Researcher: The target is small ribosomal subunit protein uS17 from Lactobacillus delbrueckii subsp. bulgaricus.

Target sequence: MSESIERNRRHVYQGRVVSDKMDKTIVVVVDTYKNHPVYSKRTRYSKKYYAMDENNEAKVGDIVRIMETRPLSRTKRFRLVDIVKKSV

Starting minibinder: SEEEKEDELFMLYDDEVDEELKKQDFESKEEFRKAAERILREVMIRNGYFSEELFKDIIATLLAMWDQ

Here is the predicted structure of the unmutated complex.
Amino acid sequence: MSESIERNRRHVYQGRVVSDKMDKTIVVVVDTYKNHPVYSKRTRYSKKYYAMDENNEAKVGDIVRIMETRPLSRTKRFRLVDIVKKSV
Amino acid sequence: SEEEKEDELFMLYDDEVDEELKKQDFESKEEFRKAAERILREVMIRNGYFSEELFKDIIATLLAMWDQ
Repeated sequence: MSESIERNRRHVYQGRVVSDKMDKTIVVVVDTYKNHPVYSKRTRYSKKYYAMDENNEAKVGDIVRIMETRPLSRTKRFRLVDIVKKSV
Repeated sequence: SEEEKEDELFMLYDDEVDEELKKQDFESKEEFRKAAERILREVMIRNGYFSEELFKDIIATLLAMWDQ
């Protein structure tokens, strides 16, 4: 039943645009943190997402919000919600 | 269109290389870059399409995750 799909509410993440080279598609990096109880790696914990930017408005360096969508492809599963902060 | 195909390849290559890189830990950015370049070149050759511009764009994207 589709109710479980609705209960997996579409998540909104905030991240930094790291690529705007593709038409109507941006690459966004979202930093997350996970505490390792015994050992913490020195590398930063982050995830990369591909988001639809229908109007090509986001640029590398921008801080944006993206929202989960139905998968558009194997890799593109988000869409641009808005630009929180434009790069200088 | 050719541009749409190249964008789809961008995502496919970037995702595949990223998954391979996640299997390893790197001590420096240079170590990461060398591995990323090697793996990406192999992936592009295996898939029968290589573009210097696409290669550079994907590498820059992978390195941006390292710099934050």

Modeller: All structures and binding outcomes here are computed predictions, not measurements.

Researcher: The first trial edits the binder with Asp7→Ile, Met11→Gln and Met65→Asp. What happens?

Modeller: The set is predicted to be very harmful. Originally, binder Asp7 touches target Met22 and hydrogen-bonds to the backbone of target Asp23. Binder Met11 lies against the target's Met22, Tyr50 and Thr75, and binder Met65 against its Lys48. The edited binder has no reliable placement. Losing nonpolar packing may matter, but no single edit can be blamed.

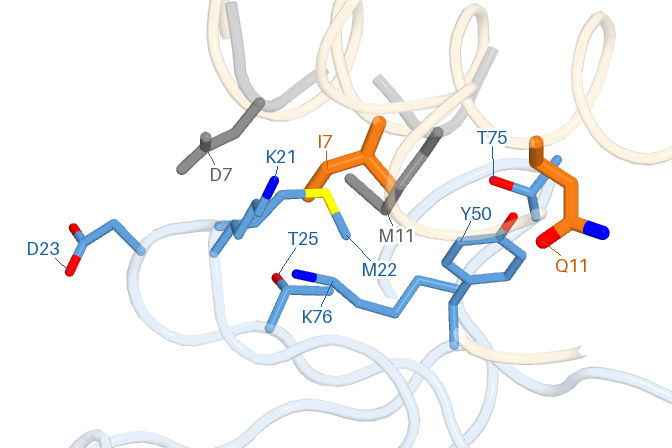
Binder Met11→Gln and Asp7→Ile, with old side chains gray and new ones orange, near target Met22, Asp23, Tyr50 and Thr75 in blue. Only one of the repeated predictions is pictured each time, with dashes for its possible hydrogen bonds; the text counts only contacts that most of the models share.

Researcher: What about Asp14→His, Asp57→Asn and Ala64→Asn?

Modeller: They come out far behind the start in the prediction. Binder Asp14 originally forms a salt bridge with target Lys48 and a hydrogen bond to target Tyr50, while binder Asp57 and Ala64 touch target Lys21 and Val18, respectively. The new contacts are too uncertain to interpret.

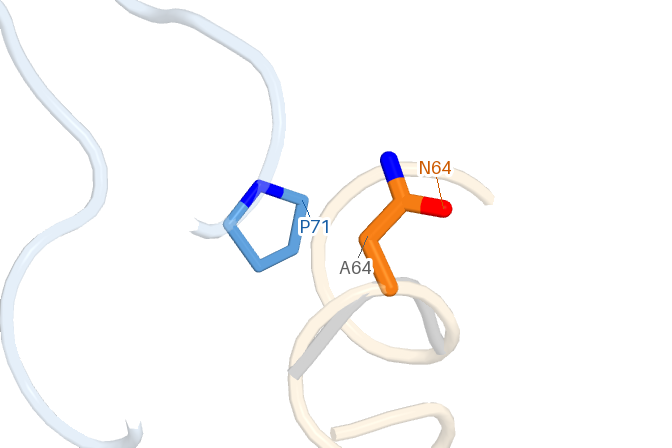
Binder Ala64→Asn with target Pro71, the old binder overlaid on the new pose.

Researcher: And Phe10→Met, Asp14→Val, Asp18→Glu and Asp67→Trp?

Modeller: These are also predicted to be very harmful. At the start, binder Phe10 rests on target Met22 and binder Asp18 on target Lys48, while binder Asp67 has no lasting partner. The variant finds no dependable pose, leaving the cause unresolved.

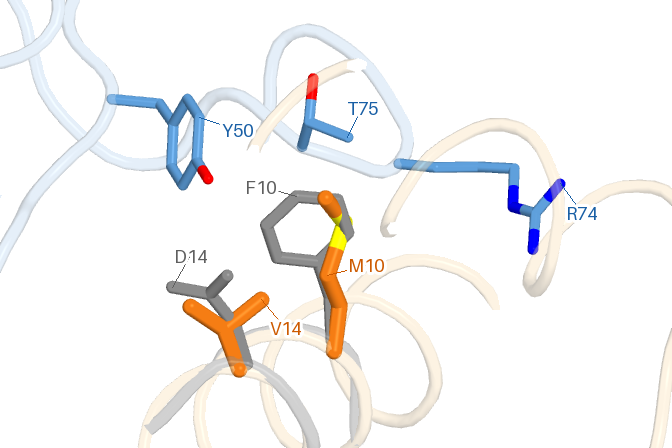
Binder Phe10→Met and Asp14→Val with target Tyr50, Arg74 and Thr75, the old binder overlaid on the new pose.

Researcher: What does Asp14→Ile do alone?

Modeller: It falls far behind the start in the prediction. Isoleucine at this spot in the binder's first helix cannot make aspartate's polar bonds to target Lys48 and Tyr50. That loss or its shape, branched beside the backbone, could be responsible, but the pose is too doubtful to tell.

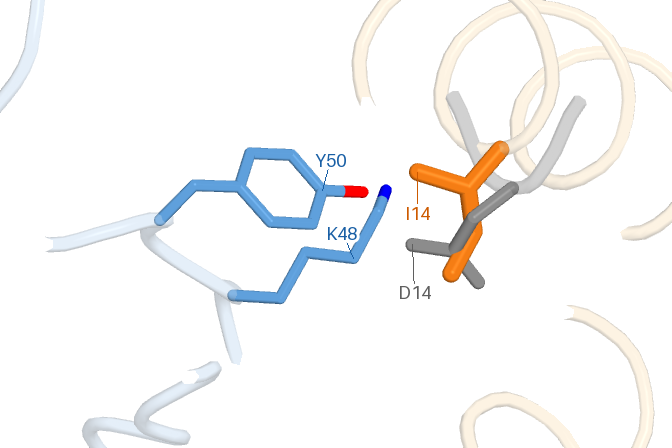
Binder Asp14→Ile with target Lys48 and Tyr50.

Researcher: How do Asp14→Tyr, Asp25→Gln, Trp66→Gln and Gln68→Trp fare?

Modeller: The prediction puts them far behind, with no trustworthy placement. Beforehand, binder Asp25 has no stable contact, and binder Trp66 and Gln68 only graze the target around Arg44. Replacing the more engaged binder Asp14 is a plausible cause, though it isn't isolated here.

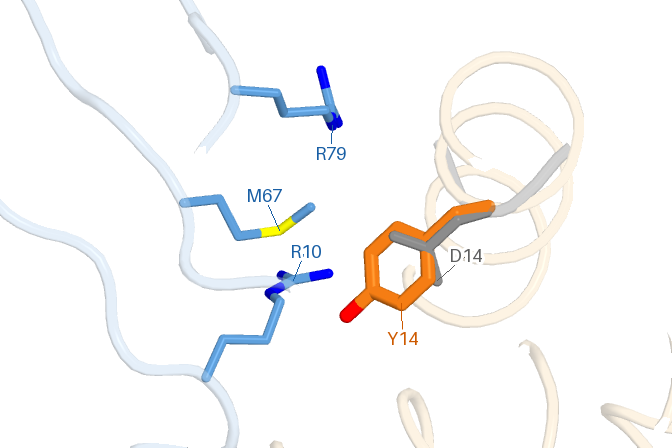
Binder Asp14→Tyr with target Arg10, Met67 and Arg79, the old binder overlaid on the new pose.

Researcher: What about Asp7→Met, Asp14→His and Gln24→Met?

Modeller: This combination is predicted to be very harmful. It removes the aspartates that hydrogen-bond to target Asp23 and Tyr50, whereas binder Gln24 sits in a loop without a regular partner. No clear arrangement replaces the old one.

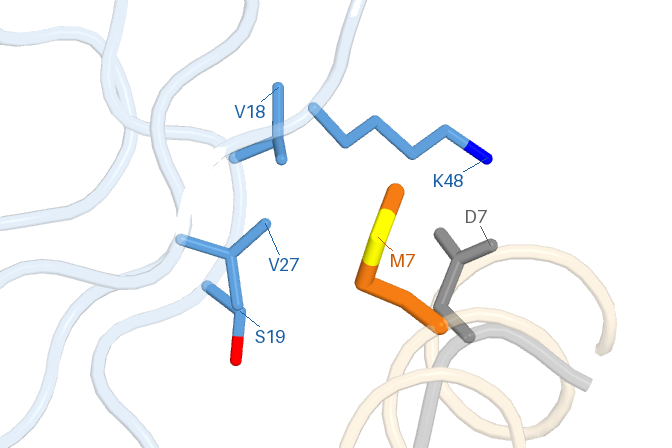
Binder Asp7→Met with target Val18, Ser19, Val27 and Lys48, the old binder overlaid on the new pose.

Researcher: And Asp14→His by itself?

Modeller: It comes out far behind in the prediction, so the start remains the best design so far. The pose is uncertain, but a bulky, mostly neutral ring probably substitutes poorly for aspartate beside target Lys48. This edit could suffice to explain both earlier losses involving histidine.

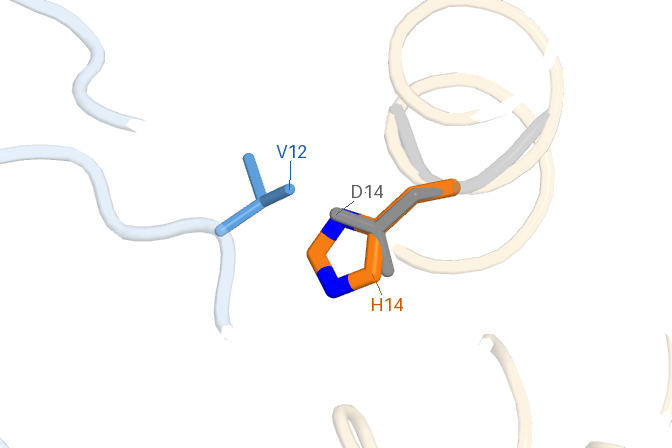
Binder Asp14→His with target Val12, the old binder overlaid on the new pose.

Researcher: What comes of the binder edits Asp25→Glu, Ile45→Arg and Phe50→Tyr?

Modeller: They are predicted to be harmless, with no real gain, and aren't kept. The longer binder Glu25 reaches target Arg42 to form a new salt bridge, while the other edited positions still lack steady contacts. Binder Glu27 also pairs with target Lys41, but binder Glu3 sits near the like-charged target Asp23. Extra salt bridges need not improve a design.

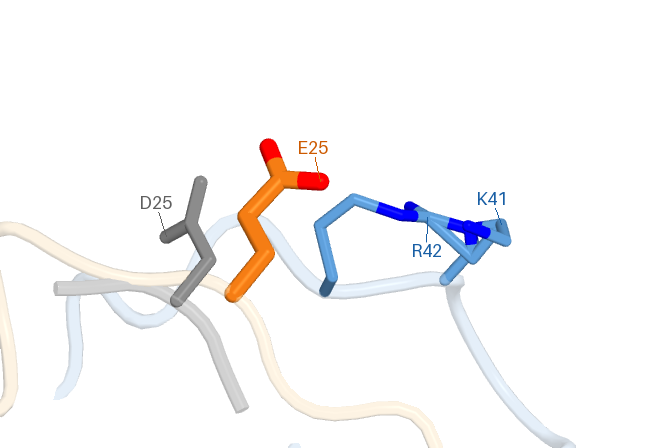
Binder Asp25→Glu with target Lys41 and Arg42.

Researcher: What does Asp14→Leu do alone?

Modeller: It is predicted to be very helpful and gives the best design so far. Leucine trades aspartate's polar bonds for packing against target Val27, Lys48 and Tyr50. Neighbouring binder Asp15 takes over the salt bridge to Lys48 and the hydrogen bond to Tyr50.

Hydrophobicity alone can't explain this, given isoleucine's result. Leucine branches farther from the backbone and suits helices well, so I infer that it fits where isoleucine, and perhaps valine and the rings, do not.

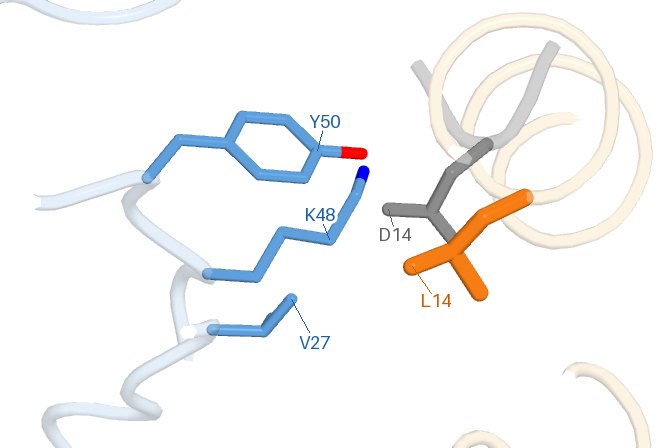
Binder Asp14→Leu with target Val27, Lys48 and Tyr50.

Researcher: On that design, what about Glu3→Lys, Asp7→Asn and Ala64→Asn?

Modeller: They come out ahead in the prediction and are all carried forward. Binder Lys3 touches target Asp23, where glutamate had no steady contact. Binder Asn7 keeps aspartate's contacts with target Met22 and the Asp23 backbone. Both edits may ease repulsion near that acidic residue. In the third helix, binder Asn64 retains alanine's packing against target Val18 and adds hydrogen bonds to that residue's backbone and, through its own backbone, to target Arg16. This trial can't apportion the credit.

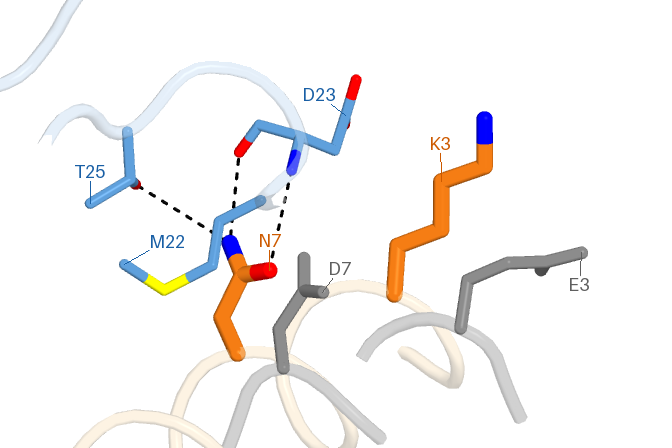
Binder Asp7→Asn and Glu3→Lys with target Met22, Asp23 and Thr25.

Researcher: And Glu6→Met, Val17→Ala, Ala60→Asp and Leu62→Phe?

Modeller: Together they are predicted to be slightly helpful, making this the best design so far. None of these helical positions consistently touches the target before or after, so contacts don't explain the small gain.

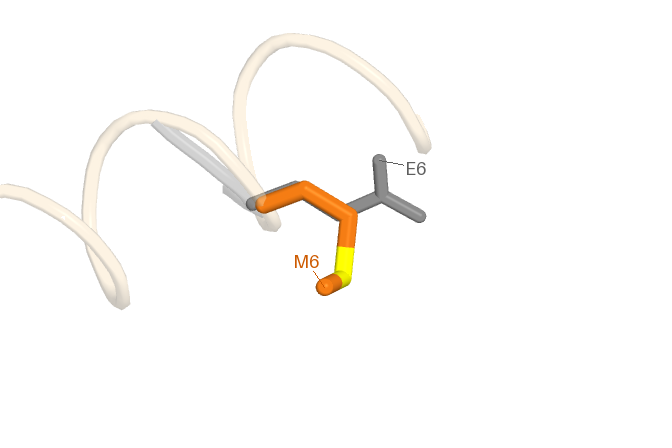
Binder Glu6→Met, with no target residue close enough to draw.

Researcher: What happens with the reversal Lys3→Glu?

Modeller: It comes out about level in the prediction, so lysine stays. Either side chain lies against target Asp23, suggesting that a positive charge here isn't essential.

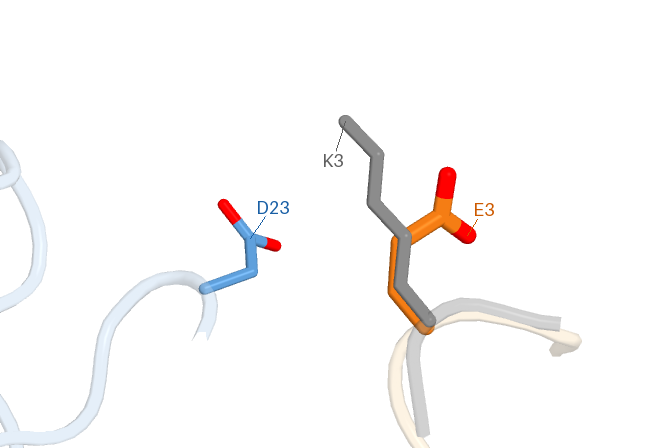
Binder Lys3→Glu with target Asp23.

Researcher: And the reversal Asn64→Ala?

Modeller: That is predicted to be harmless but no better, so asparagine stays. Alanine loses the hydrogen bonds yet still touches target Val18, and the backbone of binder Gln68 now bonds to target Arg16, perhaps compensating. The two reversals leave Asp7→Asn a candidate for the earlier gain, though it is never tested alone.

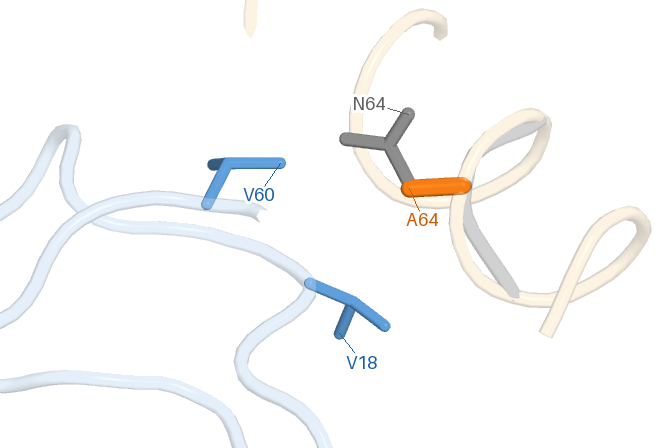
Binder Asn64→Ala with target Val18 and Val60.

Researcher: What about Lys5→Arg?

Modeller: The prediction is essentially unchanged, and the edit isn't kept. The swap preserves a positive charge in the first helix, and neither residue holds a contact with the target.

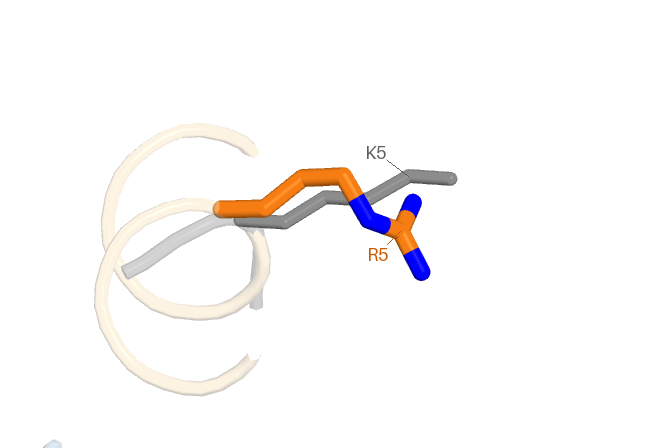
Binder Lys5→Arg, with no target residue close enough to draw.

Researcher: Which design is best overall?

Modeller: The one carrying Glu3→Lys, Glu6→Met, Asp7→Asn, Asp14→Leu, Val17→Ala, Ala60→Asp, Leu62→Phe and Ala64→Asn. It comes out far ahead of the start in the prediction, with a confidently modelled interface.

Final sequence: SEKEKMNELFMLYLDEADEELKKQDFESKEEFRKAAERILREVMIRNGYFSEELFKDIIDTFLNMWDQ

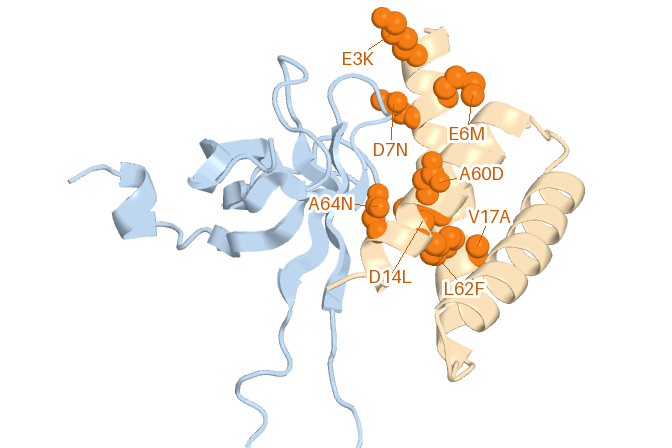
The final complex, with the target pale blue, the binder pale orange and side chains that differ from the start as orange spheres.

Researcher: So what does this target want from a binder?

Modeller: The predictions most clearly favor leucine at binder position 14, against target Val27, Lys48 and Tyr50, with acidic binder Asp15 and Asp18 pairing with that lysine. Nonpolar binder Phe10 and Met11 cover target Met22, and a small polar residue at binder position 7 bonds to the target's Asp23 backbone.

From the third helix, binder Asp57 meets target Lys21, binder Thr61 hydrogen-bonds to target Ser19, and binder Thr61, Asn64 and Met65 gather around target Val18. Alanine serves about equally at binder position 64, as does either charge at position 3.

The predictions argue against isoleucine or histidine at binder position 14. Valine or tyrosine there, and polar replacements for binder Met11 and Met65, also look risky, though that evidence comes only from combined edits.